# A nanobody against a Nitrosopumilus output domain-containing protein

A phenylalanine projects from a helix of this Nitrososphaerota protein, with aliphatic side chains on one side and a glutamate and an arginine on the other. That mixed surface was the site for a nanobody, modified by successive swaps. All structures and outcomes here are computed predictions, unconfirmed by experiment.

Target sequence: MISDSQENIRKALISFVVERVLLDVGKLALDDVGDRLYKKYRCYFSDCYEHPEYLREILYEIFGDGYNSITAKIQKRLADLQEEKPIAGFLKVLCS

Starting nanobody, numbered sequentially like the target: DVQLVESGGGSVQAGGSLRLSCAASGRSVSSFAMAWFRQAPGKEREFVVAITALTGSTSYADSVKGRFTISVDNAKDTVYLQMNSLKPEDTAVYYCAAFTLLSGSNGFSAYWGLGTQVTVSS

Co-folded model of the target and the binder:
């Protein structure tokens, strides 16, 4: 049922969604998150699928109390996919 | 809507190289997560590589890491797949795909090209 192709599609979609939500906030915000992901964790946006806790921590560092608005937008864009356990797991960690 | 046209497929001996192109029209490639998939006869379509044009973040299938490289030319709205050290098991129809989110919706859309044949003989 779950294949390597499906896992890689999920990685690509998560990266895309995170990047688009952050770009809508501003190019500087997108760049700041990307830079901190790399400097702190040696990670890129494509790694956020496997490490939602890294993304959550950086969003909180940058946006403080406003990070919930960001994660809510990410959750909303992924809502049709939440029935997939890996997506639900990602969102549970990201939004906690 | 976006239309995707693949080119650059062909026949090559094992160890050779090919470069595939995917020209996008209708919408900019920066509006999508761009990807290559491939399908060998009798098998399911499988993921090869994806790139987000915004940051250049990439994700490769394990079977092609180190041999294939994806890139994007945003000015030409074209995605490339450089395929080196080709093996007979790379023989497949290669499809360009564009993924985006539906406006005002929680779902996503996938757009596909018609594919280009790659044949690697031993």

At the outset, the phenylalanine, target F16, was met by binder A33 in CDR1, T52 in CDR2 and L101 in CDR3. CDR2 also hydrogen-bonded to target E19 and S46, while framework residues F37 and F47 lay against the target's N-terminal end. Each design was built on the current lead and compared with it, beginning with this sequence.

## 1. F99→S

Predicted affinity fell sharply with F99→S. In CDR3, F99 had packed against target L13, a hydrophobic contact that a small, polar serine could hardly replace. The variant had no reliable pose, so that explanation is an inference.

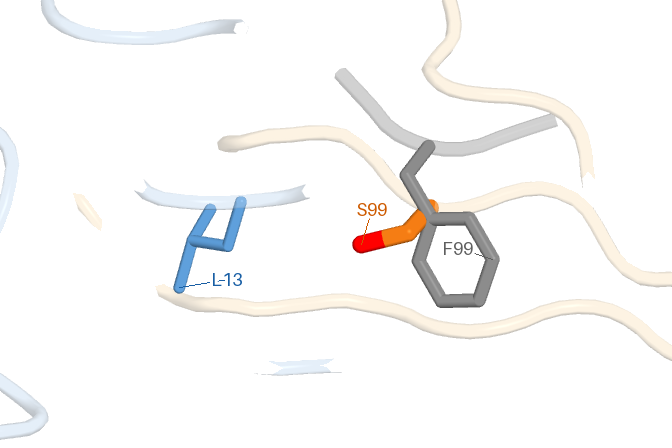
Binder F99→S beside target L13, with the old side chain gray, the new one orange and target residues blue. These views use one predicted model apiece and draw its polar contacts as dashes; the text follows the consensus of the predictions, so the two can differ.

## 2. T52→R/S59→Q

The CDR2 pair T52→R/S59→Q was predicted to be severely damaging. T52 had rested on target F16 and hydrogen-bonded to E19, while S59 bonded to target N8. Longer side chains may have spoiled these close polar contacts, but no dependable pose emerged and neither swap could be singled out.

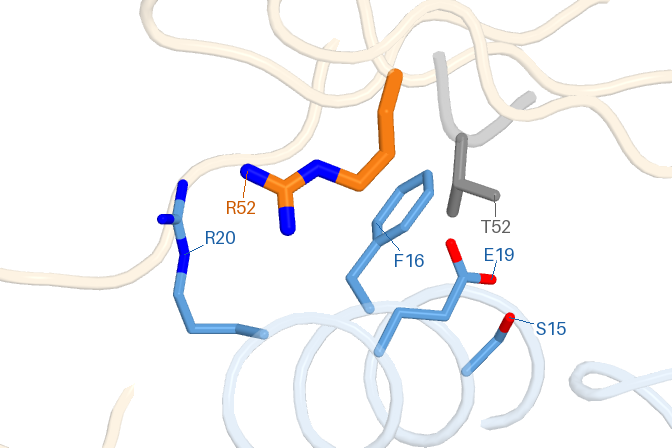
Binder T52→R with target S15, F16, E19 and R20.

## 3. F32→D/F108→W

F32→D/F108→W was expected to hurt. F32 in CDR1 had only grazed target F16, whereas F108 in CDR3 lay against target L13 and L81. The larger indole may have fitted those leucines poorly, or losing the ring at 32 may have unsettled CDR1; the variant's placement was too uncertain to tell.

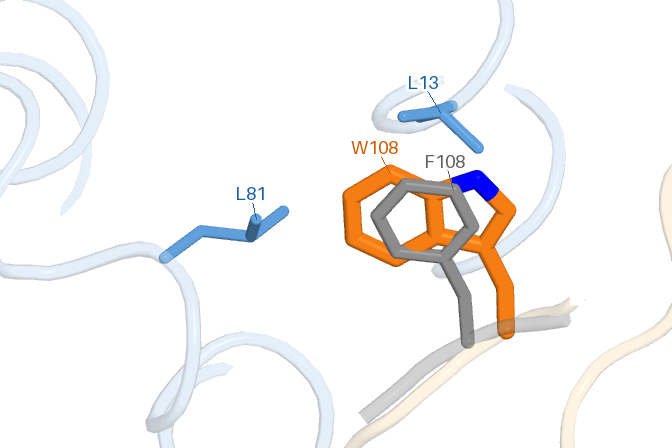
Binder F108→W with target L13 and L81.

## 4. S31→I

On its own, S31→I was predicted to be very harmful. This CDR1 serine had made only glancing contact with target F16, and the variant could not be placed with confidence. The contacts did not explain so large an effect.

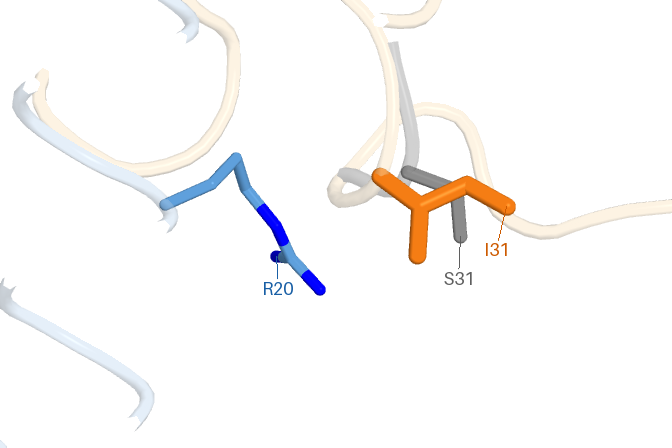
Binder S31→I near target R20, with the variant laid onto the earlier design's pose.

## 5. T100→L/L101→V

With T100→L/L101→V in CDR3, predicted affinity fell steeply. T100 had merely brushed target F16, but L101 had packed against F16, V17 and R77. Valine's branched shape may have suited that patch badly, though the leucine at 100 could equally have been responsible. No trustworthy pose was found.

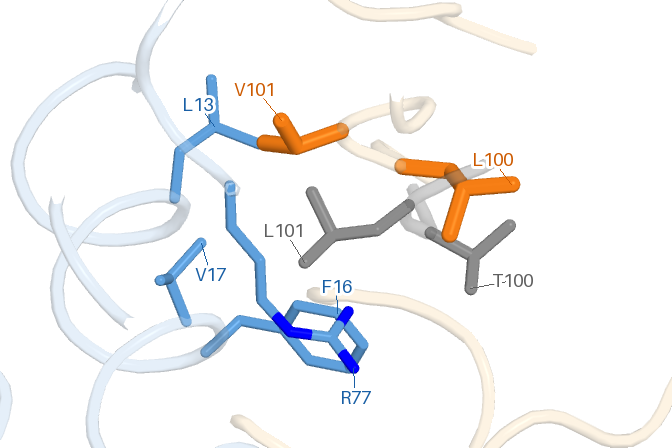
Binder T100→L/L101→V with target L13, F16, V17 and R77.

## 6. L54→I/N106→G

Predicted affinity rose with L54→I/N106→G, and this design became the current lead. In CDR2, L54 had lain against target E19 and L23; isoleucine met F16, E19 and R20, plausibly covering the aromatic ring and the nonpolar stems of the charged residues. In CDR3, glycine gave up the asparagine's contact with target A79 and only skimmed D80. Either swap could have supplied the gain.

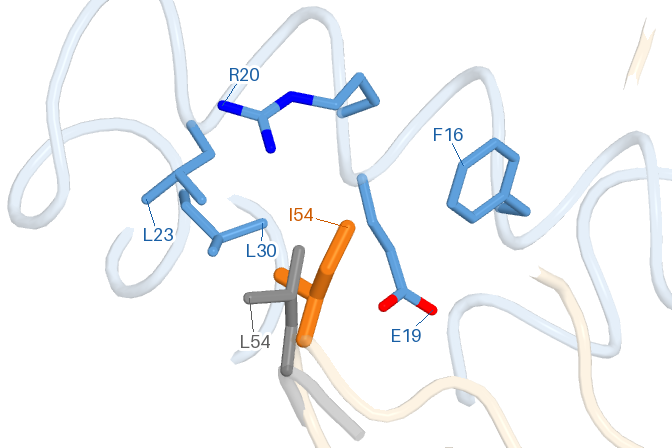
Binder L54→I with target F16, E19, R20, L23 and L30.

## 7. I54→S

I54→S was expected to hurt badly. Serine offered little of the hydrocarbon surface that isoleucine had laid over target F16, E19 and R20. Although the variant's pose was unresolved, the result suggested that position 54 needed nonpolar bulk despite its charged neighbors.

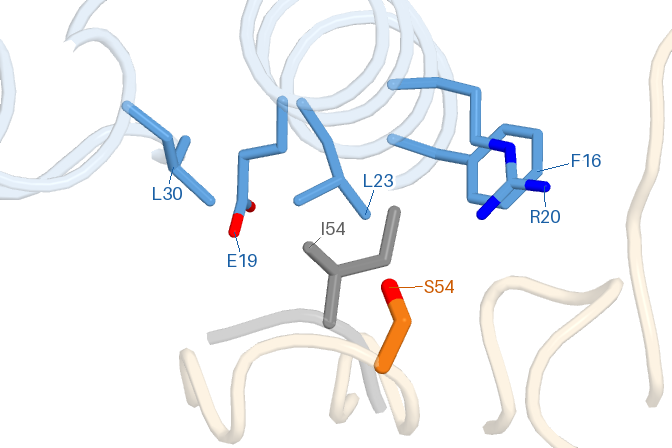
Binder I54→S with target F16, E19, R20, L23 and L30.

## 8. L101→P

L101→P was predicted to be advantageous and was carried forward. In the current lead, the leucine had touched target L13, V17, R77 and L81. Proline kept L13 and V17, lost the other two and settled against F16. Proline rings often pack well on aromatic faces, and the restricted backbone may also have steadied CDR3, neither of which the earlier valine would have offered in the same way.

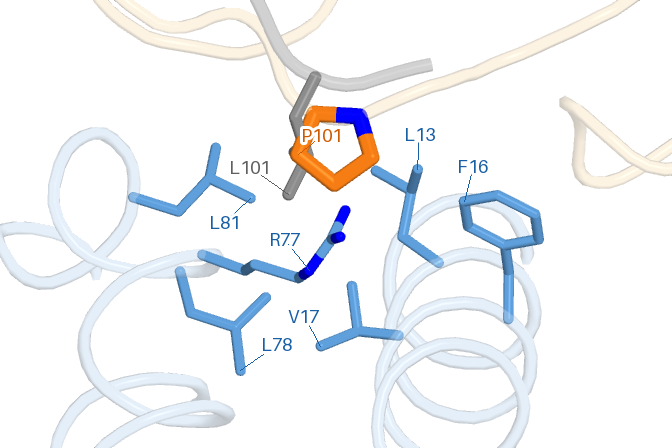
Binder L101→P with target L13, F16, V17, R77, L78 and L81.

## 9. I54→D/G107→K

The pair I54→D/G107→K was predicted to be harmful. Aspartate formed a salt bridge with target R20 but surrendered the isoleucine's packing, and the CDR3 lysine made only marginal contact with target D80, L81 and E84. Binder T55 also lost its backbone hydrogen bond to target E19 and its contact with F45, although binder S57 gained a bond to E19. As with serine at 54, lost nonpolar packing was a plausible cause, but the lysine's share was unknown.

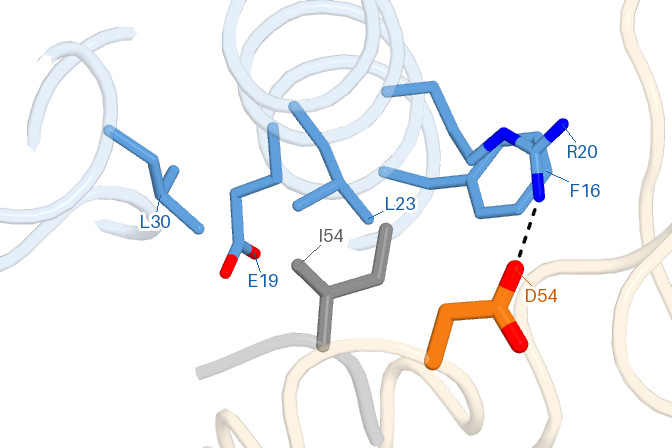
Binder I54→D with target F16, E19, R20, L23 and L30.

## 10. A33→V

Predicted affinity fell markedly with A33→V. The CDR1 alanine now sat against target A12, and valine reached L13 and F16 as well. Meanwhile CDR2 lost its hold in several places: T52 left target S15, T55 lost its backbone bond to E19, and S57 lost its bond to the backbone of S46. The extra methyl groups apparently acted as a wedge, adding local contact at the neighboring loop's expense.

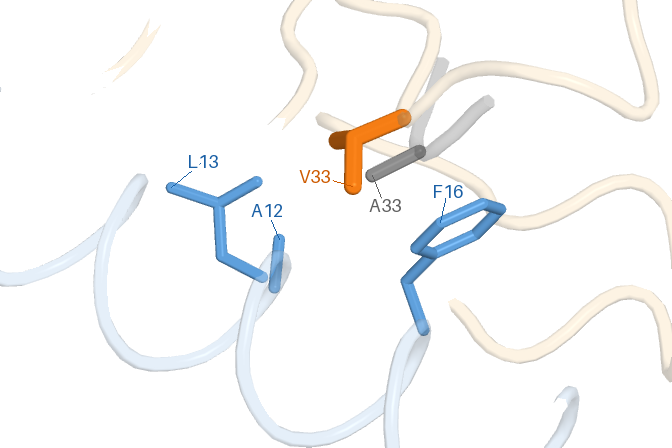
Binder A33→V with target A12, L13 and F16.

## 11. S30→I/S31→D

S30→I/S31→D in CDR1 was predicted to be helpful, and both swaps entered the current lead. Position 30 stayed at the fringe of target F16 and R20, while position 31, previously just brushing F16, now approached R20 too. Aspartate could have offered an electrostatic attraction to that arginine which isoleucine at 31 could not. No salt bridge was modelled, however, and the swaps were not separated.

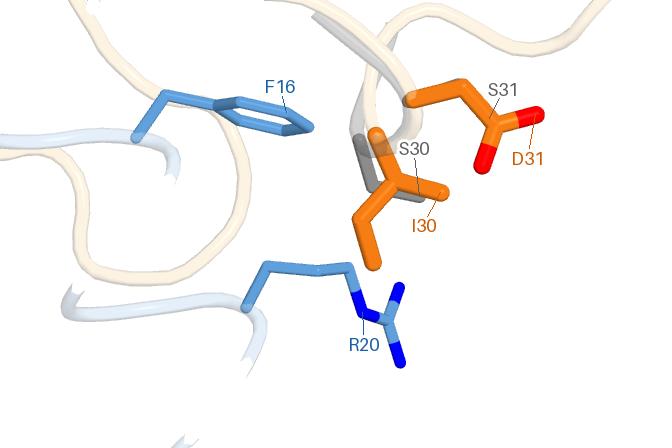
Binder S30→I/S31→D with target F16 and R20.

## 12. D31→Y/S57→F

D31→Y/S57→F was predicted to be highly damaging. Tyrosine remained peripheral to target F16 and R20 but removed the negative charge. In CDR2, S57 had hydrogen-bonded to both the backbone and side chain of target S46; phenylalanine could only lean against it. The backbone bonds from binder T58 to S46 and binder T55 to E19 also vanished. This disruption of CDR2 was a likely cause, though the tyrosine may have contributed.

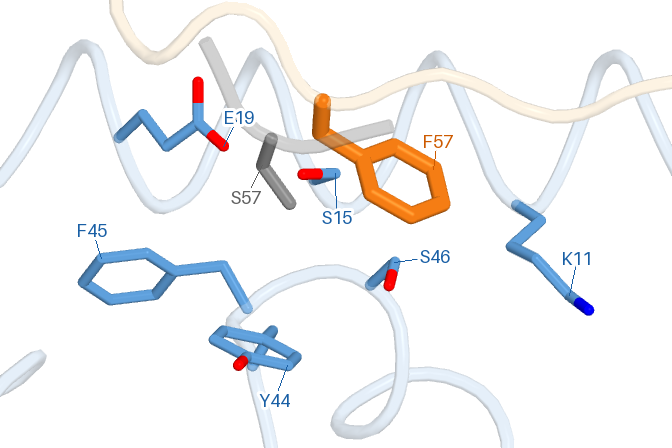
Binder S57→F with target K11, S15, E19, Y44, F45 and S46.

## 13. S103→R

S103→R was predicted to be tolerated, with essentially no change, and was not kept. Like the serine, this CDR3 arginine hardly reached target D80. Placing opposite charges near each other did not produce a salt bridge.

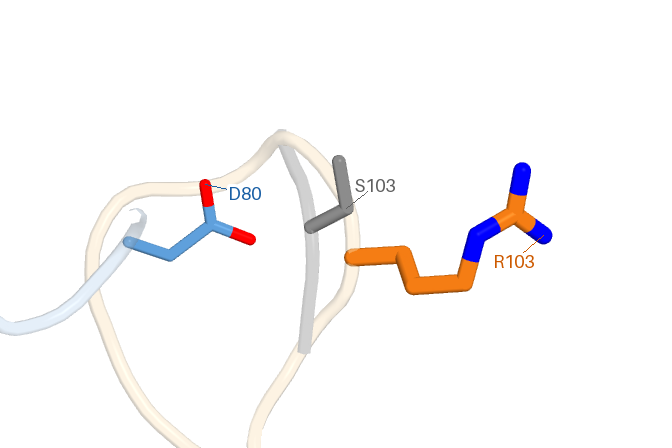
Binder S103→R near target D80.

## 14. L102→S

Predicted affinity rose with L102→S, which joined the current lead. Both side chains made only slight contact with target D80, although binder S59 newly packed against target K11. Serine may have better suited a CDR3 position where leucine had little to bury itself against, but the contacts gave no clear explanation.

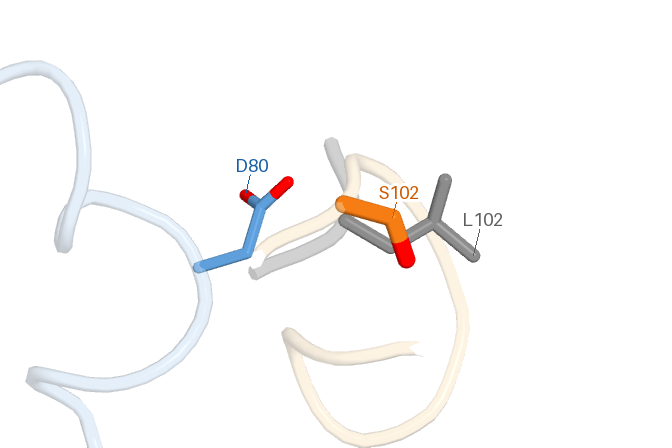
Binder L102→S near target D80.

## 15. T55→Y/S57→F

T55→Y/S57→F was expected to hurt substantially. In CDR2, tyrosine preserved the threonine's packing on target E19, L30 and F45 and its backbone bond to E19, but lost the side-chain bond to that glutamate. Phenylalanine again abolished the bonds from positions 57 and 58 to target S46, and binder S59 left K11. Both designs containing F57 thus lost the same polar attachment, although that swap was never tested alone.

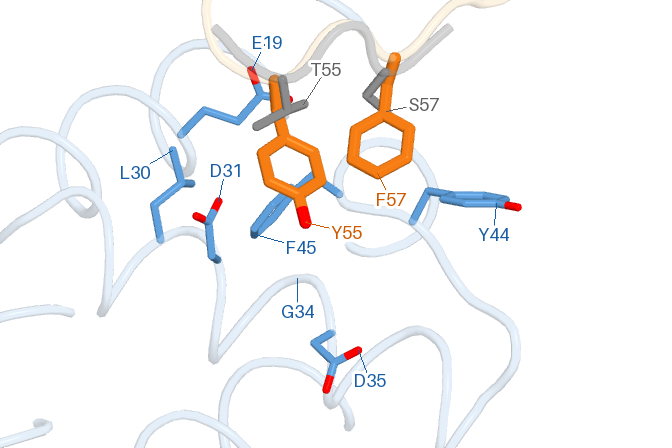
Binder T55→Y/S57→F with target E19, L30, D31, G34, D35, Y44 and F45.

## 16. T52→R

T52→R, this time alone, made predicted affinity fall sharply. Threonine had packed against target S15, F16 and E19 and hydrogen-bonded to E19. Arginine formed a salt bridge with E19 and a hydrogen bond to S15, yet binder I54 lost its packing on E19, and T55 lost both its backbone bond to E19 and its contact with target L30. The long side chain seemed to satisfy the glutamate only by displacing the rest of CDR2.

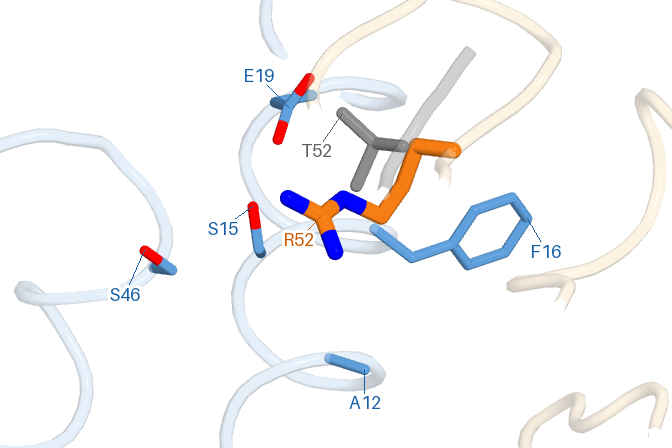
Binder T52→R with target A12, S15, F16, E19 and S46.

## 17. F99→Q/S102→W

The CDR3 combination F99→Q/S102→W was predicted to be damaging. F99 had packed against target I9 and L13, which glutamine scarcely touched, while tryptophan at 102 remained as distant from target D80 as serine had been. Binder A33 gained contact with target F16. The outcome agreed with the earlier serine result in suggesting a need for nonpolar packing at 99, although renewed bulk at 102 may also have mattered.

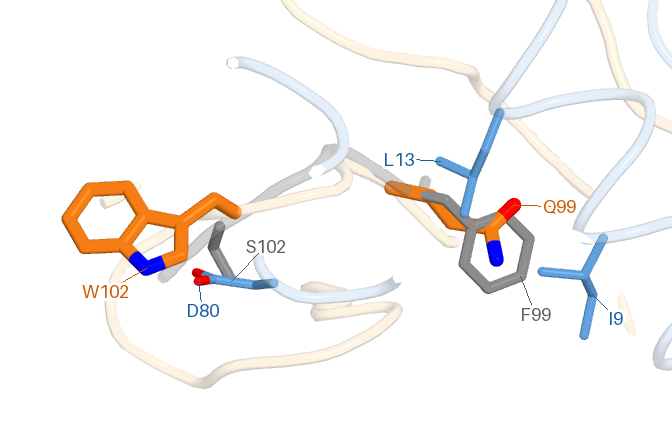
Binder F99→Q/S102→W with target I9, L13 and D80.

## The resulting nanobody

Design 14 was the best overall, carrying S30→I/S31→D/L54→I/L101→P/L102→S/N106→G. Its predicted affinity was far above that of the starting nanobody, and its interface was modelled with confidence.

Final sequence: DVQLVESGGGSVQAGGSLRLSCAASGRSVIDFAMAWFRQAPGKEREFVVAITAITGSTSYADSVKGRFTISVDNAKDTVYLQMNSLKPEDTAVYYCAAFTPSSGSGGFSAYWGLGTQVTVSS

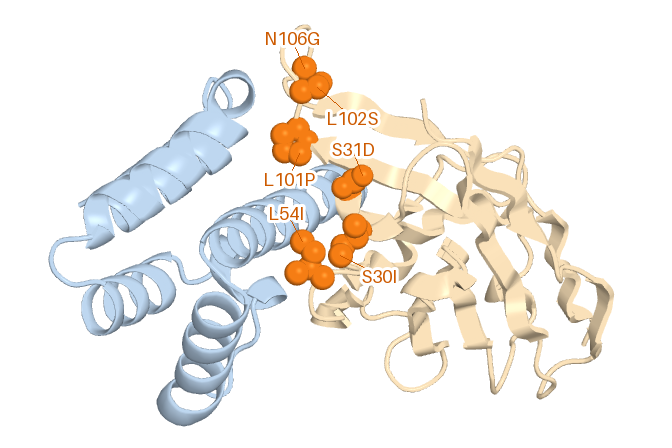
The final complex, with the target pale blue, the binder pale orange and side chains that differ from the start as orange spheres.

## What the target wants from a binder

The predictions favored nonpolar cover along the helix bearing target F16. Binder F99 and F108 lay over I9 and L13, supported by framework F37 at I9. A compact proline at 101 met L13, F16 and V17, and an aliphatic residue at 54 spanned F16, E19, R20 and L23.

Beside this patch, the predictions favored short hydroxyl side chains: binder T52 and T55 for target E19, and S57, with the backbone of T58, for target S46. Position 33 was better left as alanine. At the rim, serine was preferred to leucine at 102, while I30, D31 and G106 in the binder were supported only as members of pairs.

The changes to avoid were polar replacements at 54 or 99, isoleucine at 31, and added bulk at 33, 52 and probably 57. In these models, a new salt bridge or extra local contact did not pay when it came at the cost of CDR2's existing packing and hydrogen bonds.